User: The target is a bacterial Trigger factor C-terminal domain-containing protein: MNDNNLTIPAEVQTFLEGMLQDAGMNLADDDMKTEMVKELYLRLDAYITSVVATALPQKHLDEFIKMNEEKRSREEVEQFLQDNMPHSKEVFAKAFSDFRSLYLGNVKKARDGAN
The starting minibinder is: DKEEFRFLSNLATRDPEAAKILASALKELVKAKNKSKDEQIKAAEEEIDKLSKSDNPKVRKAADFFRRFLEKNPDNIDQFLAVVEFFYTEYVNQ

The predicted pose of the binder on its target:
């Protein structure tokens, strides 16, 4: 699950690093920053999967679940979603935006609770 | 099932017990924030020791990261609080 060889798409890595910076968590140590980004990516992946499962028409849900269980390539899953999920680009854009808002809100809660 | 799938995704990193343990550590570290850097490092080492002995494997994983950070970045103790906040946020229920 926490695989140090996990490949993160460049656009997603930039997004996650931006989130860390906005949260005040962007470490100077690049190796440990990369470890933090990998942890966030696992959470983002789980979040996106949940959003897709909700947005995908019911008739396609079983195939989507099967593709995840088979660990099909990112490209195969993206093509499936483009073909079968209405407004897929908009769904993804909103999901990334919502994930960022939720994460930054949780950071604020953590800081408020520590005081 | 969409509800069941969402439930599993939300549980991937969530651990309320681990979050509670890290919140306690965070509270102690905040108390040291205005102290000398030596005192902040000592507080960090004390919290790392406690976390390393936890029965919770996610807490021990976080403690290992905190220890490695302190060893690699002793001059950046000011970033240690952010490291602890990161793992706390990862374990809290969103």
């Amino acid at each position: 699950m926490n695989d140090n060889n996990l490949t993160i798409p460049a656009e997603v890595q930039t997004f996650l690093e931006g989130m860390l910076q906005d949260a005040g968590m962007n470490l100077a140590d690049d190796d440990m920053k990369t470890e933090m980004v990998k942890e966030l990516y696992l959470r983002l992946d789980a979040y996106i999967t949940s959003v897709v499962a909700t947005a995908l028409p019911q008739k396609h849900l079983d195939e989507f679940i099967k593709m995840n269980e088979e660990k099909r390539s990112r490209e195969e899953v993206e093509q499936f979603l483009q073909d079968n999920m209405p407004h897929s680009k908009e769904v993804f854009a909103k999901a990334f935006s919502d994930f960022r808002s939720l994460y930054l809100g949780n950071v604020k809660k953590a800081r408020d609770g520590a005081n | 099932d969409k509800e069941e799938f969402r439930f599993l995704s939300n549980l991937a990193t969530r651990d309320p017990e681990a979050a509670k343990i890290l919140a306690s550590a965070l509270k102690e570290l905040v108390k040291a924030k205005n102290k000398s850097k030596d005192e902040q490092i000592k507080a960090a080492e004390e919290e790392i020791d406690k976390l390393s002995k936890s029965d919770n494997p996610k807490v021990r994983k976080a403690a290992d990261f905190f220890r490695r950070f302190l060893e690699k970045n002793p001059d950046n103790i000011d970033q240690f609080l952010a490291v602890v906040e990161f793992f706390y946020t990862e374990y809290v229920n969103q």
Where do they meet?

Expert: Binder Phe86 lies against target Leu20, Met25, Met36, Glu39 and Leu40. Binder helix 4 faces an acidic stretch from target Asp29 to Glu39, helix 5 reaches target Tyr103 to Arg111, and helix 1 lies near target Ala53. All structures and changes in binding described here are predictions, not measurements.

User: What about Leu26Ile, Lys61Asp, Phe65Lys and Thr89Ser? Leu26 grazes target Ala110, Lys61 pairs with target Glu39, Phe65 covers target Met32 and Met36, and Thr89 meets target Tyr103 and Asn106.

Expert: This design scores far below the start and cannot be placed reliably. Reversing a paired charge and putting lysine against methionines may both hurt.

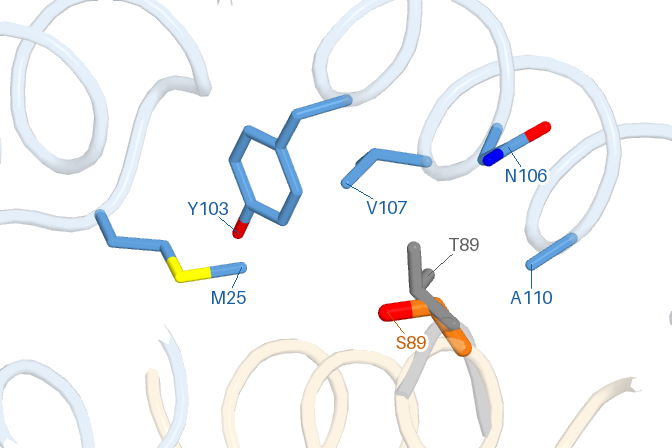
Thr89Ser near target Tyr103 and Asn106, with the old side chain gray, the new orange and target residues blue. Only one of the repeated predictions is pictured each time, with dashes for its possible hydrogen bonds; only those that persist from model to model count as bonds in the text.

User: And Arg68Ser, Asn73Gly, Glu85Ile and Phe86Ile? The originals touch target Glu35, Asp29, Arg111 and the Leu20 patch, respectively.

Expert: Predicted affinity falls steeply from the start, and no clear binding mode emerges. Lost polar contacts and the missing ring are both plausible causes.

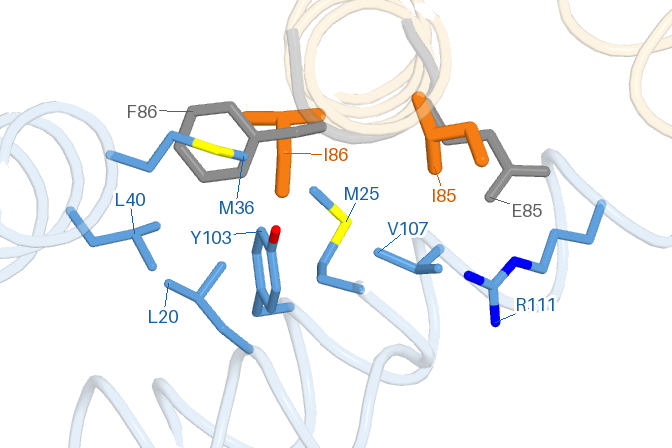
Phe86Ile and Glu85Ile near target Leu20, Met25, Met36 and Arg111.

User: What does Phe5Tyr do? In helix 1, Phe5 rests against target Thr49, Ala53, Phe64 and Ile65.

Expert: It is predicted to be neutral, so the start stays. Tyr5 makes no lasting contact, while binder Phe7 picks up target Thr49 and Asn68, perhaps compensating.

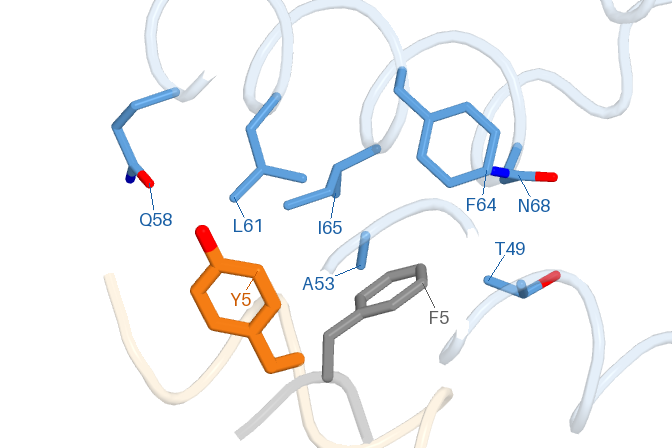
Phe5Tyr with target Thr49, Ala53, Phe64 and Ile65.

User: Suppose Phe5Tyr comes with Arg68Gln, Phe86Tyr and Glu90Pro? Arg68 pairs with target Glu35, Phe86 covers the hydrophobic patch, and Glu90 brushes target Glu39 and Arg43.

Expert: The design is predicted to bind far worse than the start, and its placement is uncertain. Proline may disrupt helix 5, and burying a tyrosine hydroxyl could be costly.

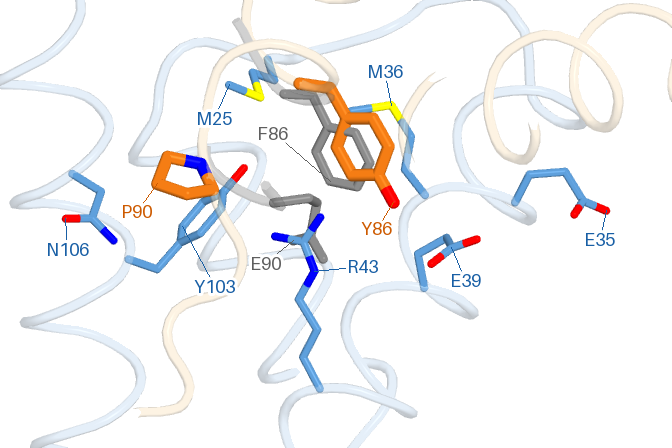
Phe86Tyr and Glu90Pro near target Met36, Glu39 and Arg43.

User: How about Asn93Thr? Asn93, at the end of helix 5, has no regular partner.

Expert: Predicted affinity rises sharply, making this the best design so far. Thr93 meets target Asn106 and the binder repositions. Binder Phe5 leaves target Thr49 and Ala53 for Met32, while binder Lys61 loses target Glu39. Threonine's branched side chain may favor this arrangement, with the gain probably spread across the interface.

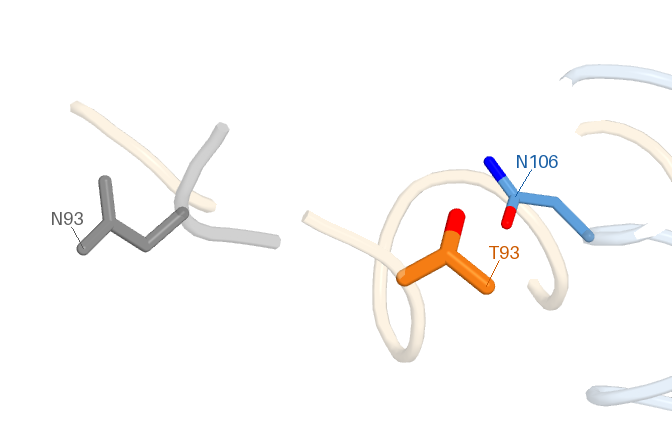
Asn93Thr beside target Asn106, with the old binder laid onto the new pose.

User: From there, what about Phe5Leu and Arg6Glu? Phe5 now contacts target Met32, Glu35, Met36 and Glu39, and Arg6 pairs with that glutamate at 39.

Expert: The pair is predicted to be strongly deleterious. Both positions disengage and the binder moves. Leucine probably covers less surface, and target Glu39 may repel the new glutamate.

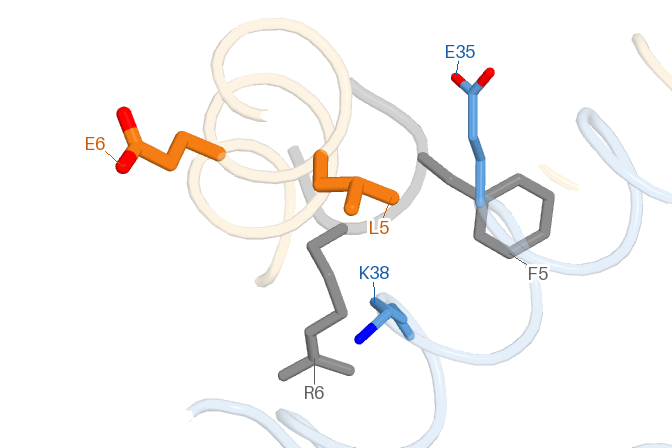
Phe5Leu and Arg6Glu near target Glu35 and Lys38, with the old binder laid onto the new pose.

User: And Lys2Ser? Lys2 touches target Glu35 but sits near the like charge of target Lys38.

Expert: It scores far below the best design so far. Ser2 finds no partner, the binder shifts, and its Phe5 leaves target Met32, Glu35 and Met36. In this background, lysine may help hold helix 1 in place.

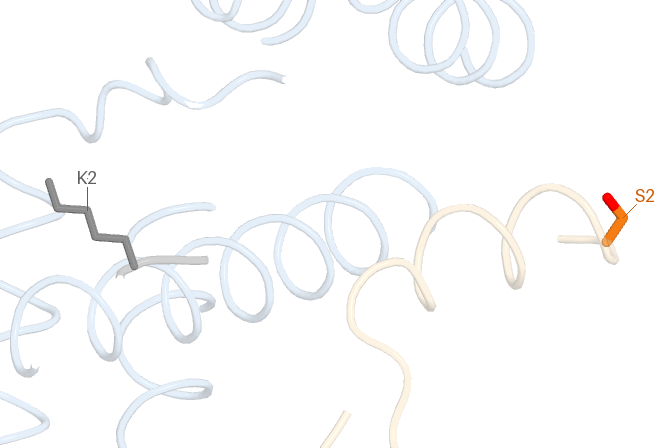
Lys2Ser, with the old binder laid onto the new pose.

User: What about Asp78Gln, at a helix 5 position without a persistent target contact?

Expert: Predicted affinity is essentially unchanged, and the substitution is not kept. Gln78 also stays clear of the target, which probably explains the tolerance.

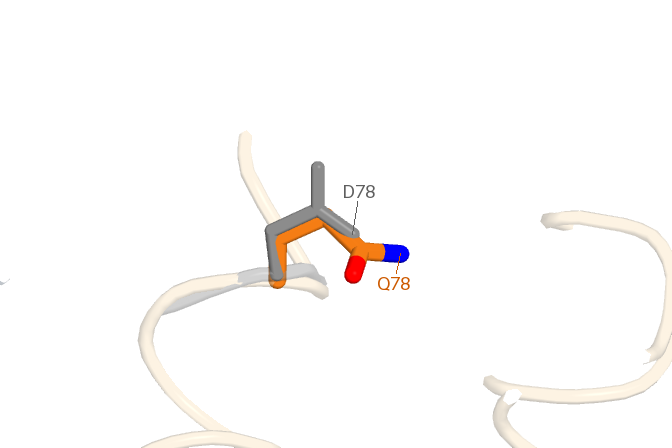
Asp78Gln on the binder.

User: And Lys27Leu with Val83Ile? Lys27 in helix 2 touches target Ala114, and Val83 touches target Leu27 and Met32.

Expert: This is predicted to bind worse. Binder Leu27 keeps target Ala114, but Ile83 retains only target Met32, and binder Tyr88 loses target Ala114. Extra bulk at 83 may fit poorly, though either substitution could be responsible.

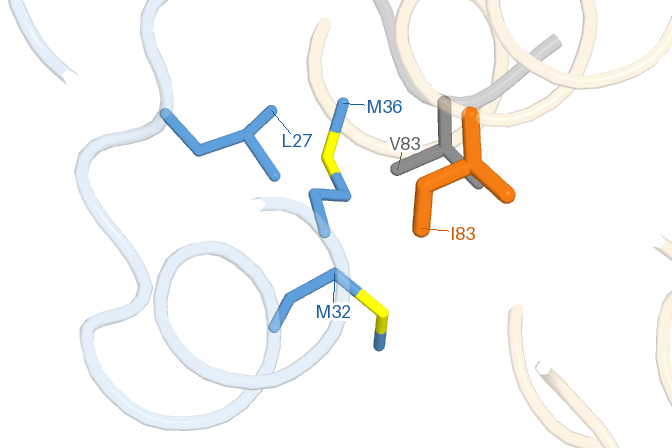
Val83Ile near target Leu27, Met32 and Met36.

User: What do Phe69Arg and Thr89Val do? Phe69 in helix 4 meets target Met32, and Thr89 meets target Asn106, Val107 and Ala110.

Expert: Predicted affinity increases, and both are carried forward. Arg69 keeps target Met32 and adds a salt bridge to target Asp31, while Val89 rests on target Val107. Arginine plausibly suits the acidic rim and valine the nonpolar surface, but their contributions cannot be separated.

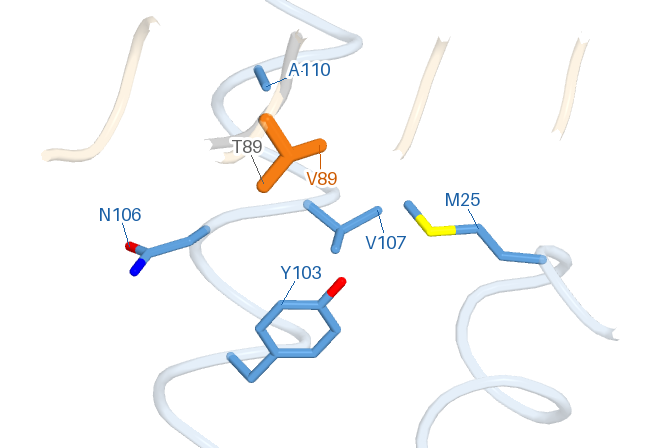
Thr89Val near target Asn106, Val107 and Ala110.

User: How about Lys2Ser, Asp38Glu, Gln79Lys and Glu90Lys? Lys2 touches target Glu35, Asp38 has no partner, and Gln79 touches target Leu27. Glu90 pairs with target Arg43 but lies near target Glu39.

Expert: This scores above the best design so far and replaces it. Ser2 hydrogen-bonds to target Glu35, and Glu38 remains free. Lys79 and Lys90 form salt bridges with target Asp29 and Glu39, respectively. Better charge matching probably helps, even though Lys90 sits near positive target Arg43.

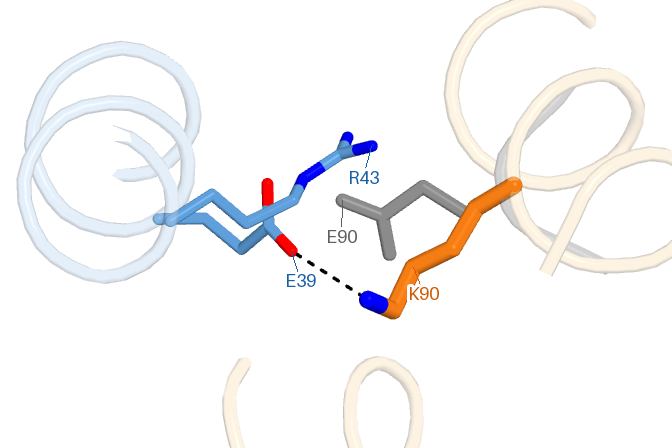
Glu90Lys with target Glu39 and Arg43.

User: What of Arg69Lys, Val83Ala, Phe86Trp and Tyr88Gln? Arg69 pairs with target Asp29 and Asp31, Val83 and Phe86 share target Met36, and Tyr88 covers target Ala110 and Ala114.

Expert: Predicted affinity decreases greatly. Lys69 disengages, Ala83 and Gln88 make only glancing contact, and Trp86 trades target Met25 for Tyr103. Several losses in fit probably add up.

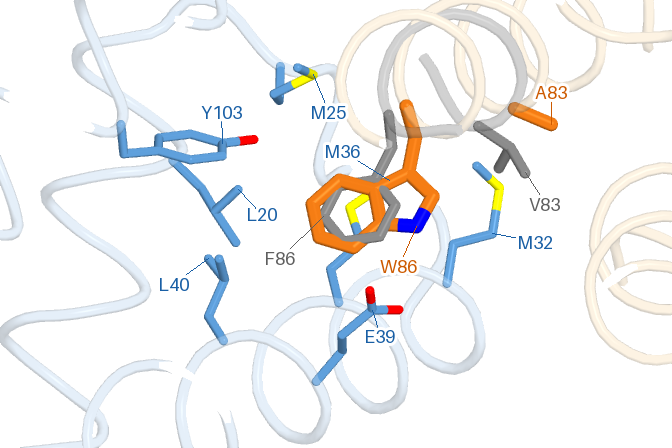
Phe86Trp and Val83Ala near target Met25, Met32, Met36 and Tyr103.

User: And Phe5Met, Phe65Met, Glu85Gln and Tyr88Asp? Both phenylalanines touch target Met32, Glu85 pairs with target Arg111, and Tyr88 covers the two target alanines.

Expert: Together they are predicted to be highly deleterious, leaving no dependable model of the complex. Removing three rings and a charge pair may strip away too much of the interface.

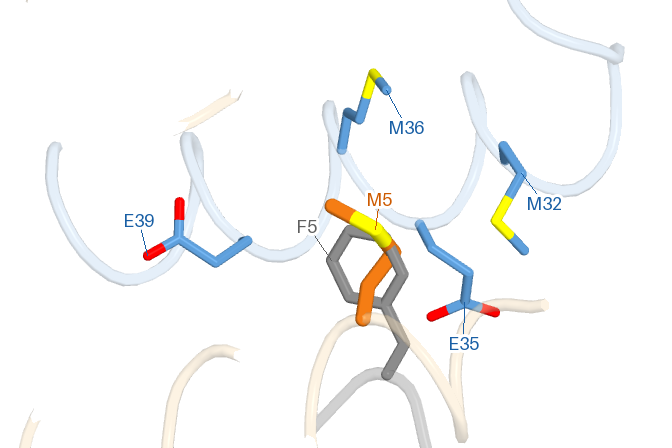
Phe5Met near target Met32 and Met36, with the variant laid onto the earlier design's pose.

User: What if Ser2Lys restores the lysine, replacing the serine that hydrogen-bonds to target Glu35?

Expert: It scores level with the best design so far, so Ser2 stays. Lys2 touches target Glu35, close to target Lys38. Position 2 seems to matter less now, perhaps because the added salt bridges steady the binder.

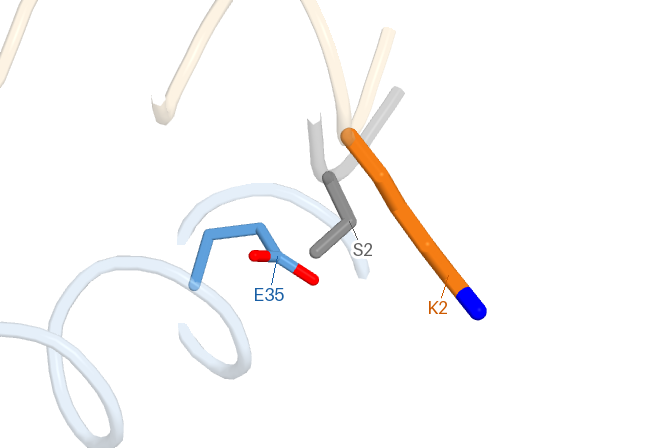
Ser2Lys beside target Glu35.

User: How about Lys27Leu, Ala82Trp, Glu85Asp and Val89Met? Lys27 touches target Ala114, Ala82 the target loop at Met25, Leu27 and Ala28, Glu85 target Met25 and Arg111, and Val89 target Val107 and Ala110.

Expert: The design is predicted to bind much worse. Binder Leu27 and Asp85 keep target Ala114 and Arg111, Trp82 reaches target Gly24, and Met89 adds target Tyr103 and Asn106. However, binder Lys79 loses its salt bridge to target Asp29. The bulkier residues may disturb the surrounding fit.

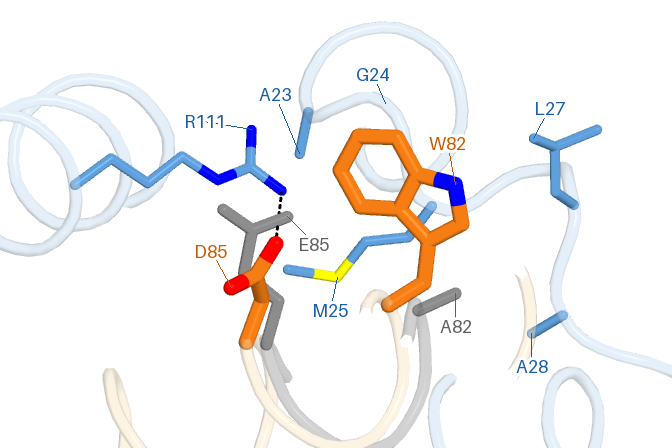
Ala82Trp and Glu85Asp near target Gly24, Met25, Leu27 and Arg111.

User: And Ser2Lys with Val92Thr? Ser2 bonds to target Glu35, and Val92 leans on target Ala110.

Expert: The pair is predicted to be neutral and is not kept. Lys2 still meets target Glu35, while Thr92 only skims target Ala110, suggesting that this edge contact contributes little.

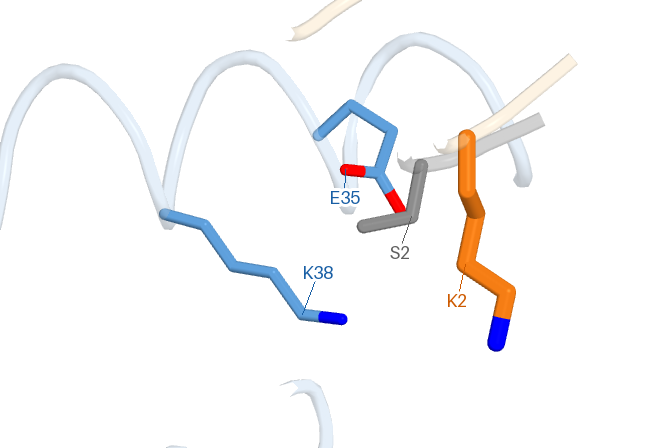
Ser2Lys with target Glu35 and Lys38.

User: What does Phe5Leu do alone? Phe5 spans target Met32, Glu35 and Met36.

Expert: Predicted affinity falls sharply. Leu5 keeps only target Glu35, and binder Val83 loses target Met36. The broad ring seems to reach methionines that leucine cannot. Tyrosine's tolerance here applies to the starting arrangement, where position 5 faces a different surface.

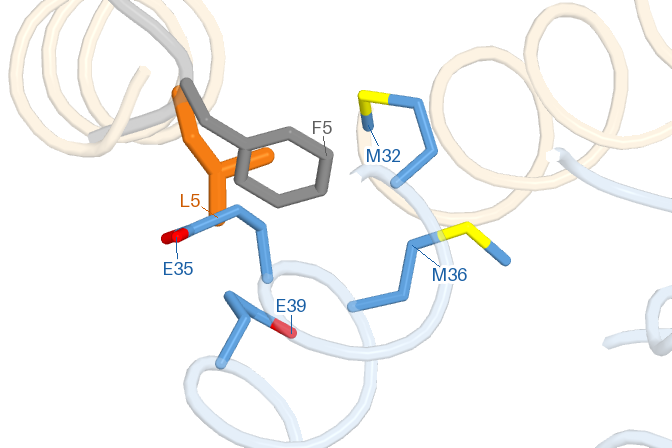
Phe5Leu near target Met32, Glu35 and Met36.

User: What about Lys72Val and Val83Met? Lys72 touches target Asp29, and Val83 touches target Met32 and Met36.

Expert: This scores below the best design so far. Val72 loses contact, Met83 keeps only target Met32, and binder Lys79 no longer pairs with target Asp29. Either the lost positive charge or the longer side chain at 83 could explain it.

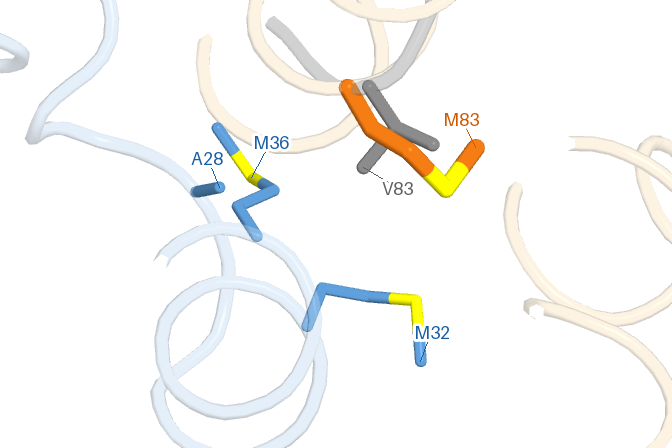
Val83Met near target Ala28, Met32 and Met36.

User: Which design is best overall?

Expert: The one carrying Lys2Ser, Asp38Glu, Phe69Arg, Gln79Lys, Thr89Val, Glu90Lys and Asn93Thr. It is predicted to bind far better than the start, with a confidently modelled interface.

Its sequence is: DSEEFRFLSNLATRDPEAAKILASALKELVKAKNKSKEEQIKAAEEEIDKLSKSDNPKVRKAADFFRRRLEKNPDNIDKFLAVVEFFYVKYVTQ

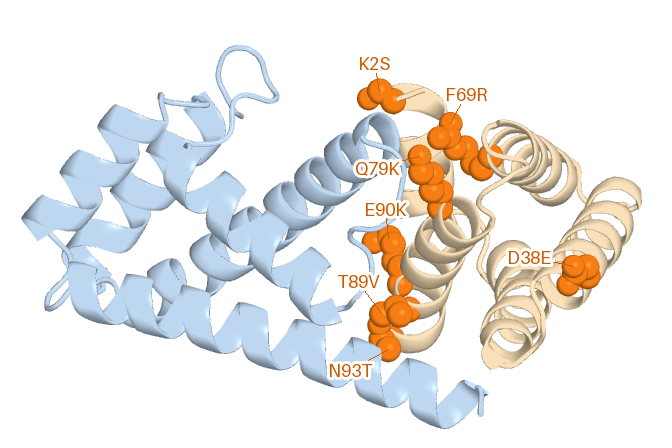
The whole complex, with the target pale blue, the binder pale orange and side chains that differ from the start as orange spheres.

User: What does this target want from a binder?

Expert: The predictions favor a hydrophobic center with a largely positive rim. Binder Phe5 covers target Met32 and Met36, and binder Phe86 covers the patch around target Leu20, Met25 and Leu40. The ring at 5 is supported by a single substitution, whereas Phe86 changes only alongside others. Compact Ala82, Val83 and Val89 complete the binder's center, and its Tyr88 covers target Ala110 and Ala114. Binder Thr93, beside target Asn106, gives the clearest predicted gain.

At the rim, the favored design sets binder Arg69, Lys79 and Lys90 against target Asp31, Asp29 and Glu39, and binder Glu85 against target Arg111, although none of these pairs is isolated. Binder positions 78 and 92 tolerate the modest substitutions tried, while position 2 depends on its background.

The predictions disfavor designs that remove the central rings, add bulk at 82 or 83, put proline in helix 5 or face the acidic stretch with more negative charge, though most of that evidence comes from combined substitutions.